Scientist: The target is the ARMC9 CTLH-like domain-containing protein from Hibiscus, possibly just one domain of it.

Target sequence: MENMQHAEELVREYLVFRGFTNTLQAFETELCTDIGKGFQVNKILDLIFAGYIPKFQAEKLVGLFSFFKQCFSSWPETTMLEALSKLEGSVLRCYIVHALQSGRKDKVVEFFGINGNDLLLKSSSDWTPWFAIPYLKNPSMDPQFRVYFSKEWYEALRLSLRNFFSEIFNVTHIL

Starting minibinder: SRRRRRAKRRLRRAFGSELRRIRATKRRIREAAREDPDDPEDAERALRFLERHKPAIERQYAEALAALS

Structure prediction before any mutation:
């Protein structure tokens, strides 16, 4: 049984149980309009880059990736989970860079206050230097961080996420 | 065995590199806080957080080393 189909059923059951009929109708309408898997991929990208990141919703962003990891936890191939974890790390760096570019270093300090222990336990070598970034005067010119402030890195990340989710939705095939 | 000894040597190098990385990061935070003391409490909190991470790295190294025995 595919985890996404099971999650859809649970959401329907919850919305019915609570009497959220307008919400249920909107949910079913959006599911029906997702005829092509490309539409679903575009919605996920928009949720990340047009929603969570600009609105400084770091915990929703972390929660989104946790949801996908849970959906794929029964998947027999470990390379998918590794790729998802690497993409999550890149998206979180995109969040940090956006916050710094918006003059919101307080959001970066908050992010590490909530998520720092988990990040260091899972990938200490990758994350340790990033703990200094909210205190740097000009991180965009720092050799260690400069690449993450480039448009080229940002566009490569968006493309990588698009390709990843496109592949996932191509292998989920029970409709 | 030769394969096991290479693996242990690789782990020791990784552990040393991680400790050096923590030390370098703490130095950067201290220097930045010295130049701009607006948020000394935030900087001190980050320094304590990184110092508390050292025992976790030591445990991970010890566990990985034990798995090679």
């Amino acid at each position: 049984m595919e985890n996404m189909q099971h999650a859809e059923e649970l959401v329907r059951e919850y919305l019915v149980f609570r009497g959220f009929t307008n919400t249920l109708q909107a949910f079913e309408t959006e599911l029906c309009t997702d005829i092509g898997k490309g539409f679903q991929v575009n919605k996920i990208l928009d949720l990340i880059f047009a929603g969570y990141i600009p609105k400084f919703q770091a915990e929703k962003l972390v929660g989104l990736f946790s949801f996908f990891k849970q959906c794929f936890s029964s998947w027999p191939e470990t390379t998918m989970l590794e790729a998802l974890s690497k993409l999550e790390g890149s998206v979180l760096r995109c969040y940090i860079v956006h916050a710094l570019q918006s003059g919101r270093k307080d959001k970066v300090v908050e992010f590490f206050g909530i998520n720092g222990n988990d990040l260091l336990l899972k990938s200490s070598s990758d994350w340790t230097p990033w703990f200094a970034i909210p205190y740097l005067k000009n991180p965009s010119m720092d050799p260690q961080f400069r690449v993450y402030f480039s448009k080229e890195w940002y566009e490569a990340l968006r493309l990588s996420l698009r390709n990843f989710f496109s592949e996932i939705f191509n292998v989920t095939h029970i409709l | 065995s030769r394969r096991r000894r290479r693996a242990k040597r690789r782990l020791r190098r990784a552990f040393g590199s991680e400790l050096r990385r923590i030390r370098a990061t703490k130095r950067r935070i201290r220097e930045a806080a010295r130049e701009d003391p607006d948020d000394p409490e935030d900087a001190e909190r980050a320094l304590r957080f990184l110092e508390r991470h050292k025992p976790a790295i030591e445990r991970q190294y010890a566990e990985a080393l034990a798995a090679l025995s």

Colleague: All structures and binding outcomes here are computed predictions, not measurements.

Scientist: Are the binder replacements R21Y, R28Q, L50I and H53R a predicted upgrade over the starting design?

Colleague: No, a large downgrade, with no reliable complex. In the start, which remains the parent, Arg28 forms a salt bridge with the target's Asp142, and His53 hydrogen-bonds to the target's Ser124. Neutral glutamine cannot keep that charge pairing, though any of the replacements could be responsible.

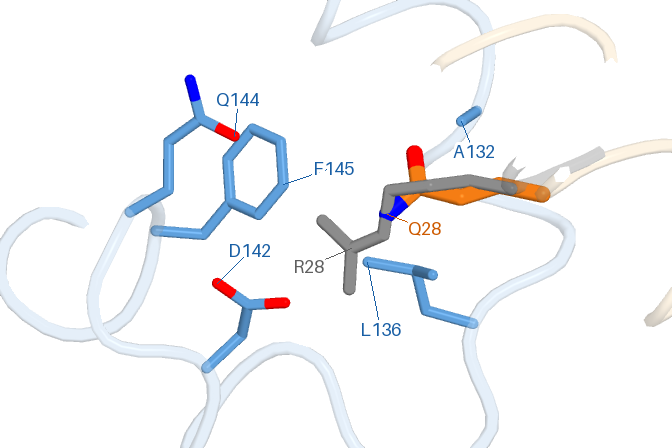
R28Q near the target's Leu136 and Asp142, with the old side chain gray, the new one orange and target residues blue. Here and below, any dashes link polar atoms that lie close in one sampled model; a bond that most other predictions lack is treated as absent in the text.

Scientist: With R21T, R28K, A32V and L50M, is predicted binding stronger or weaker?

Colleague: Much weaker, and the binder's placement is uncertain. Lysine keeps Arg28's charge but has less reach, while valine adds bulk where Ala32 meets the target's Tyr135. Either might matter.

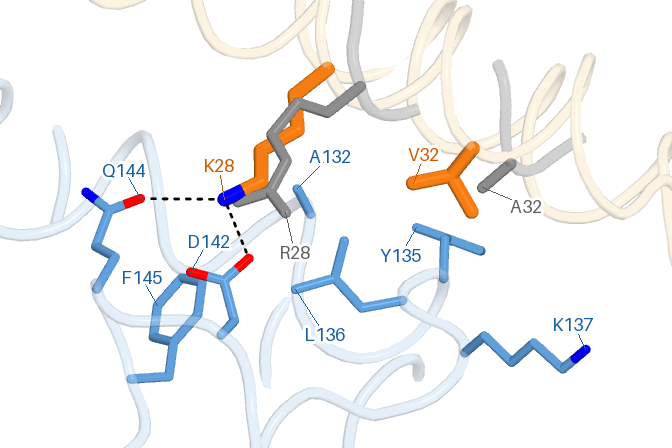
R28K and A32V near the target's Tyr135, Leu136 and Asp142.

Scientist: Up, down or flat after E18S, I29V, D39Q and H53M?

Colleague: Far down in the prediction, without a trustworthy pose. The parent's Glu18 and His53 both hydrogen-bond to the target's Ser124, and its Asp39 pairs with the target's Lys105. Changing these together plausibly removes too much polar anchoring.

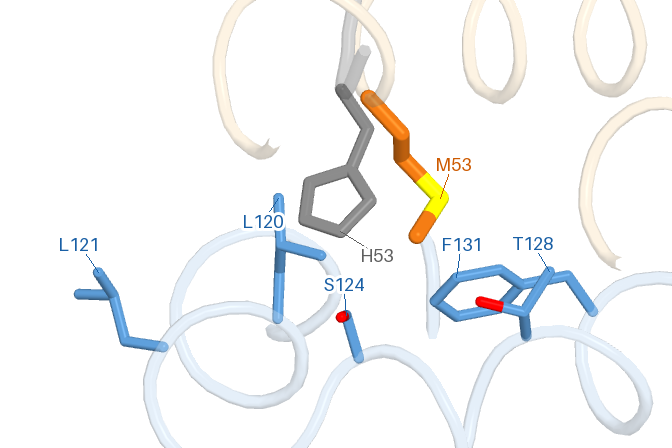
H53M near the target's Leu120 and Ser124.

Scientist: Is the R21K, I22V, I29T variant expected to be a poorer binder than the parent?

Colleague: Yes, far poorer, with no dependable complex. On the binder's first helix, Ile22 rests against the target's Thr128, and Ile29 against the target's Ala132 and Tyr135. Valine and threonine offer less hydrophobic surface, which may loosen that fit.

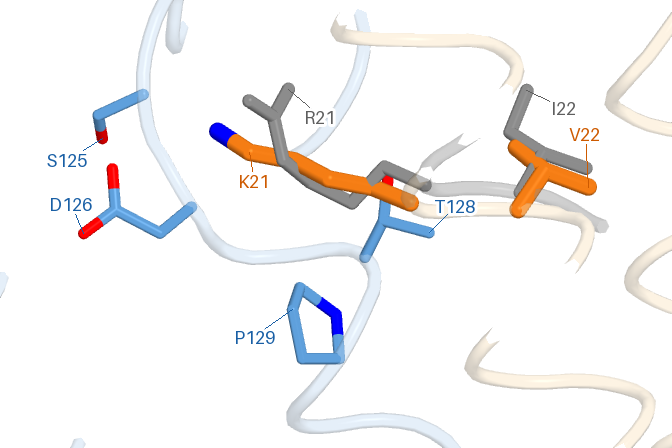
R21K and I22V near the target's Ser125, Thr128 and Pro129.

Scientist: Do R21K, A32R, A43E and F49L make a predicted upgrade?

Colleague: No, a large downgrade. Arg32 and Glu43 lie against the target's Tyr135, but Lys21 only grazes the surface Arg21 covered, and Leu49 lacks Phe49's contact with the target's Leu120. The binder's Glu18 also loses its hydrogen bond to the target's Thr128. These shifts don't single out a cause.

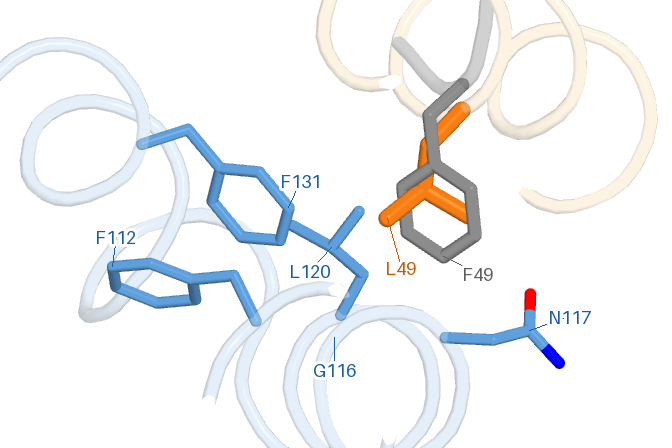
F49L near the target's Leu120 and Phe131.

Scientist: Stronger or weaker with E18Q, R28A, A46I and I57V?

Colleague: Much weaker, by prediction, and no pose is convincing. Alanine cannot bridge to the target's Asp142, and isoleucine may crowd the spot where the binder's Ala46 meets the target's Tyr135.

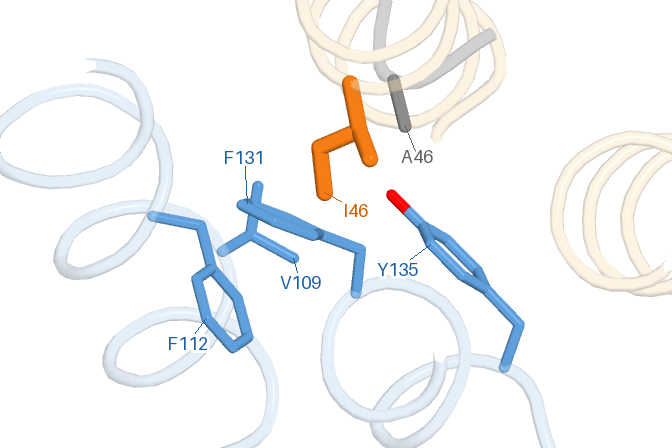
A46I near the target's Phe131 and Tyr135.

Scientist: Which way does binding go after A32I, D36L, D42I and F49H?

Colleague: Sharply down in the model, which cannot place the binder reliably. In the parent's second helix, Asp42 touches the target's Val109, and Phe49 lies against the target's Gly116, Asn117, Leu120 and Phe131. Both sites change chemistry, but their separate effects are unknown.

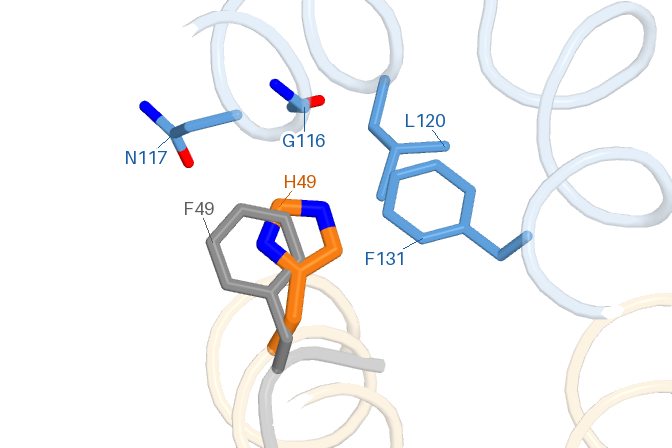
F49H near the target's Leu120 and Phe131, with the variant overlaid on the parent's pose.

Scientist: Do E18R, I22K, A46E and L50E give a poorer binder?

Colleague: Yes, a far poorer one is predicted, with no settled pose. Charges replace Ile22, Ala46 and Leu50, which contact the target's Thr128, Tyr135 and Phe131 respectively. Burying charge there is probably costly.

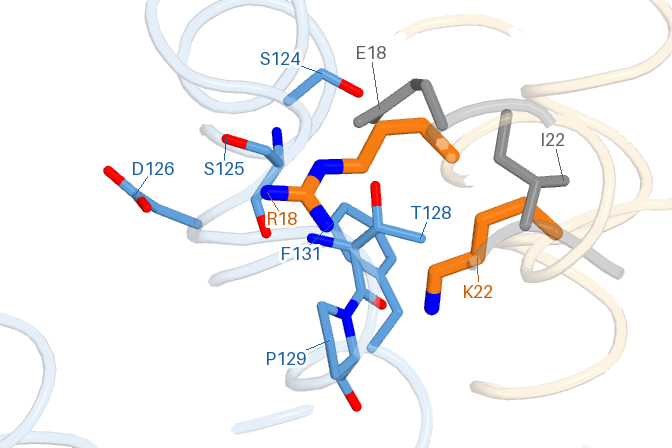
E18R and I22K near the target's Ser124, Ser125 and Thr128, with the variant overlaid on the parent's pose.

Scientist: Is E18R with D42F, F49I and L50I an upgrade?

Colleague: No, a large predicted downgrade, again without a credible complex. Arginine reverses Glu18's charge and cannot accept its hydrogen bonds. Isoleucines branch close to the backbone and may fit the target's Phe131 poorly.

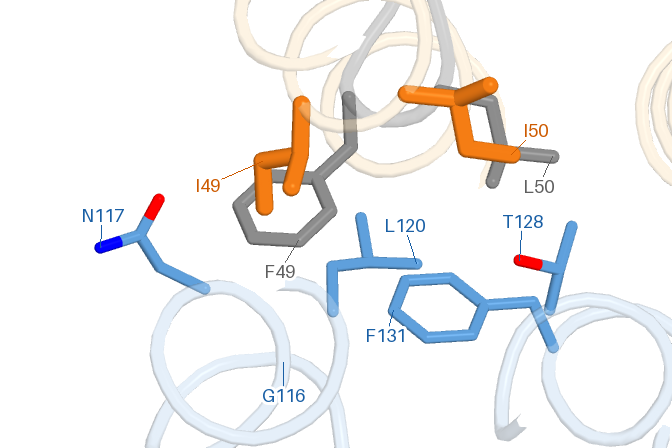
F49I and L50I near the target's Leu120 and Phe131.

Scientist: Stronger or weaker for I22V and Q60S?

Colleague: Weaker, the prediction says. Val22 only brushes the target's Thr128, and Ser60 loses Gln60's hydrogen bond to the backbone of the target's Leu121. Both side chains seem too short, although they change together.

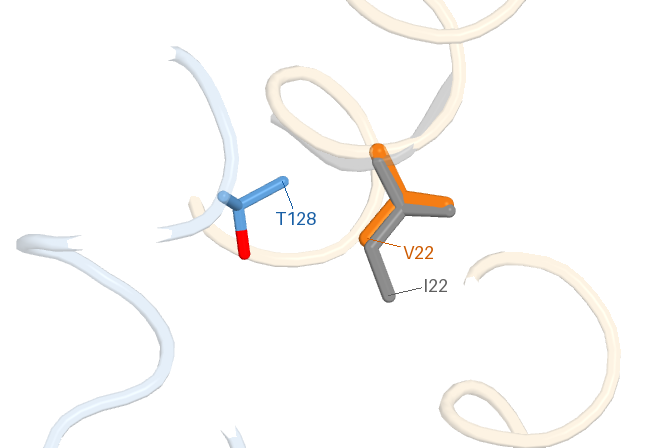
I22V beside the target's Thr128.

Scientist: Up, down or flat after R21S and F49M?

Colleague: Far up in the prediction, so this becomes the parent. Ser21 hardly touches the target's Thr128 and Pro129, which Arg21 leaned on. Met49 keeps Phe49's contacts except the target's Leu120, which now meets the binder's Leu50 and takes a backbone hydrogen bond from the binder's His53. The second helix may settle better, but Leu49 made similar contacts in a losing variant, so the contacts don't fully explain the gain.

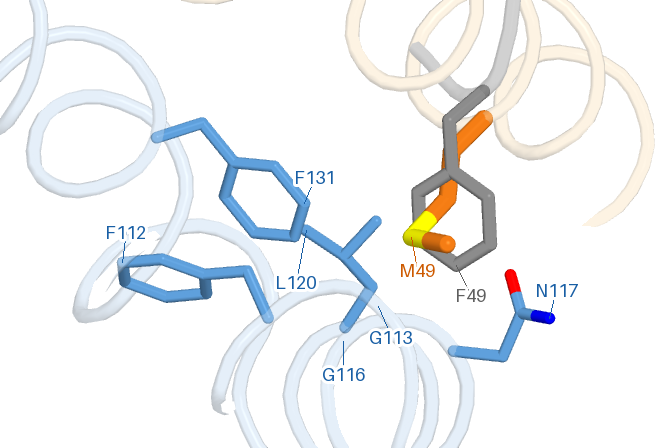
F49M near the target's Gly116, Asn117, Leu120 and Phe131.

Scientist: Is the I22L, R28H variant a poorer binder than this parent?

Colleague: Yes, it is predicted to be far poorer. Leu22 still meets the target's Thr128, but His28 loses the salt bridge to the target's Asp142 and scarcely reaches its Leu136. That suggests arginine's length and charge matter, though R28H is not isolated.

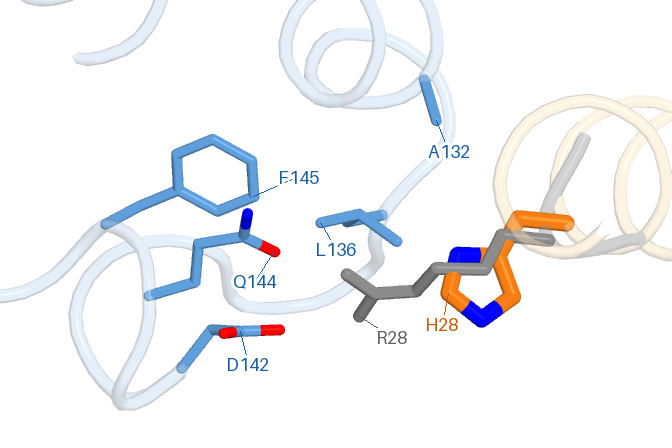
R28H near the target's Leu136 and Asp142.

Scientist: Are E18L, S21D, R28K and I29M an upgrade?

Colleague: No, a large computed downgrade, with the pose unresolved. Arg28 is replaced again, and flexible methionine may not reproduce Ile29's fit against the target's Phe131, Ala132 and Tyr135.

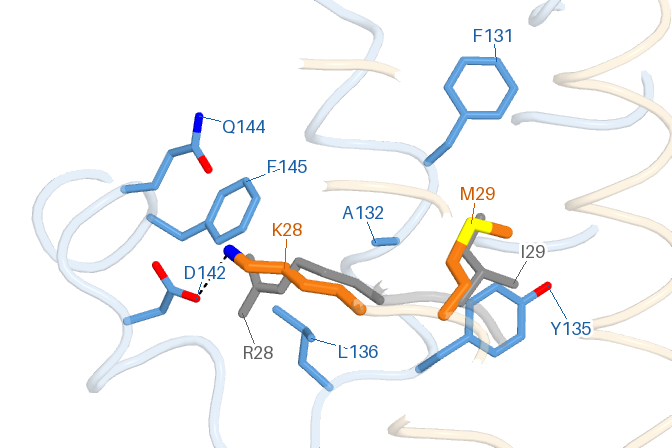
R28K and I29M near the target's Phe131, Tyr135 and Asp142.

Scientist: Stronger or weaker with S1G, A32G, D42P and M49Q?

Colleague: Stronger in the model, and all are carried forward. Gln49 keeps Met49's contact with the target's Phe131 and adds a hydrogen bond to the backbone of the target's Phe112, a plausible benefit of its amide. Pro42 still meets the target's Val109, and the binder's Ala43 gains a backbone hydrogen bond to the target's Tyr135. Gly32 makes little contact, and Gly1 none that lasts.

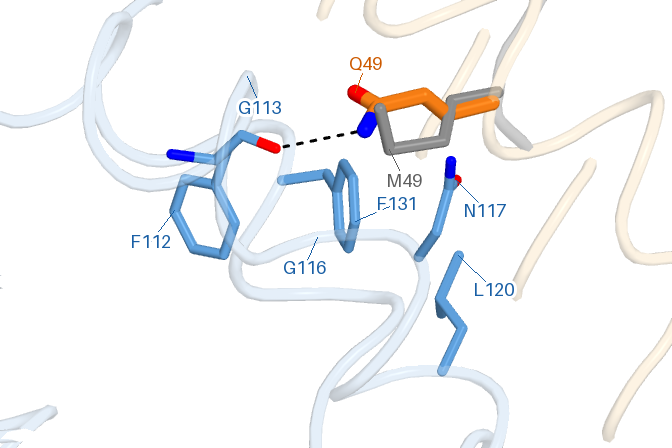
M49Q near the target's Phe112, Asn117 and Phe131.

Scientist: Where does binding go after A33E, P40H and I57L?

Colleague: Up, by prediction, giving a new parent. Glu33 and His40 make no lasting target contact, and Leu57, like Ile57, just skims the target's Ser124. Any benefit is probably indirect: the binder's Glu18 regains hydrogen bonds to the target's Ser124 and Ser125, and the binder's Asp39 pairs with the target's Lys105.

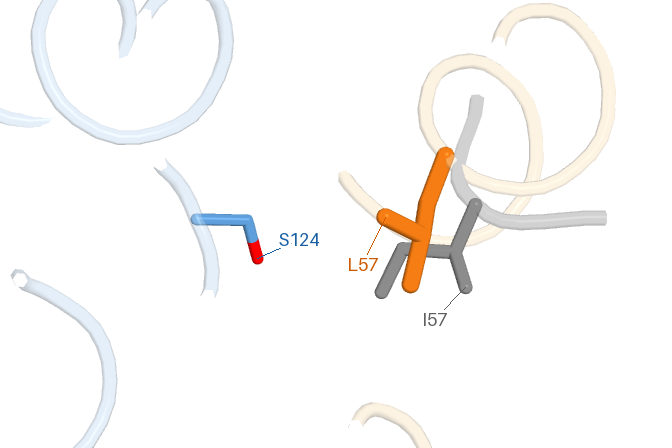
I57L beside the target's Ser124.

Scientist: Do S21Y, T25W, R45M and A46L make a poorer binder?

Colleague: Yes, a poorer one is expected, despite broader contact. Tyr21 hydrogen-bonds to the target's Gln144, Trp25 extends to its Phe145, Met45 meets its Val109, and Leu46 reaches its Phe112 and Phe131. However, the binder's Glu18 loses its hold on the target's Ser124 and Ser125, perhaps because the added bulk shifts the first helix.

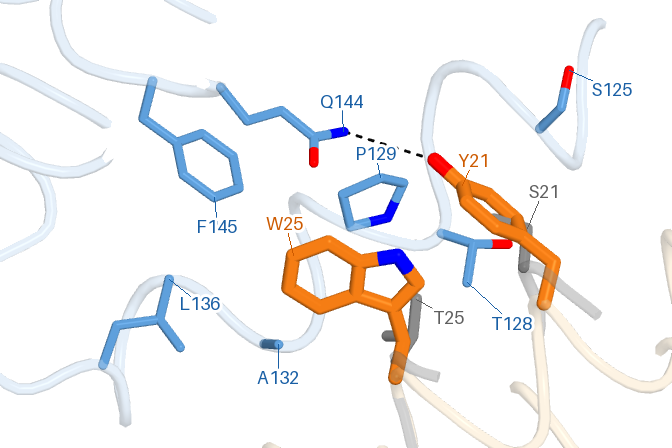
T25W and S21Y near the target's Thr128, Pro129, Gln144 and Phe145.

Scientist: Is T25N with A46R, L50V and L57F an upgrade?

Colleague: No, a large predicted downgrade, with no reliable pose. Asparagine lacks the methyl group that Thr25 can offer the target's Thr128, Pro129 and Ala132. Arginine brings bulk and charge to position 46, and valine may fall short of the target's Leu120 and Phe131, which Leu50 contacts.

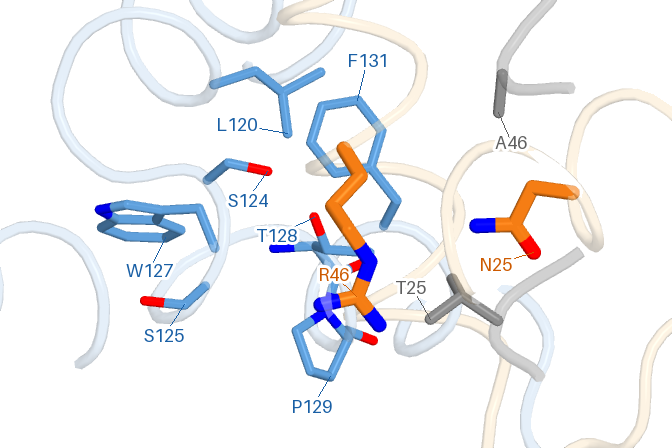
T25N and A46R with the target's Thr128, Pro129 and Phe131, the variant overlaid on the parent's pose.

Scientist: Which design is best overall?

Colleague: The one carrying S1G, R21S, A32G, A33E, P40H, D42P, F49Q and I57L. Its predicted binding is far better than the start's, and its modelled interface is confident.

Final sequence: GRRRRRAKRRLRRAFGSELRSIRATKRRIREGEREDPDDHEPAERALRQLERHKPALERQYAEALAALS

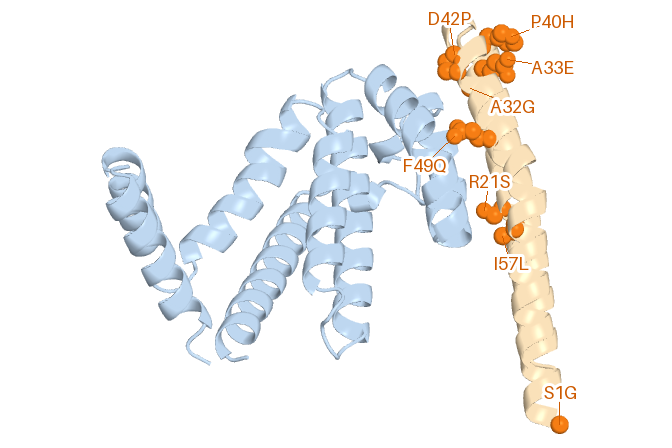
The final complex, with the target pale blue, the binder pale orange and side chains that differ from the start as orange spheres.

Scientist: What does this target want from a binder?

Colleague: The predictions favor two helices with a closely fitted, mostly hydrophobic center. The binder's Ile22, Thr25, Ile29 and Leu50 cover the target's Leu120, Thr128, Pro129, Phe131, Ala132 and Tyr135, while the binder's Pro42 and Ala43 sit close to that tyrosine.

Around this center they favor polar side chains with enough reach. The binder's Arg28 and Asp39 pair with the target's Asp142 and Lys105. Its Glu18 and His53 hydrogen-bond to the target's Ser124, and its Gln49 and Gln60 to the target's backbone at Phe112 and Leu121.

They lean against replacing the binder's Arg28, shortening its Ile22 or Gln60, charging the center, or adding bulk at its positions 21, 25 and 46. Every variant combines replacements, so these preferences are inferences.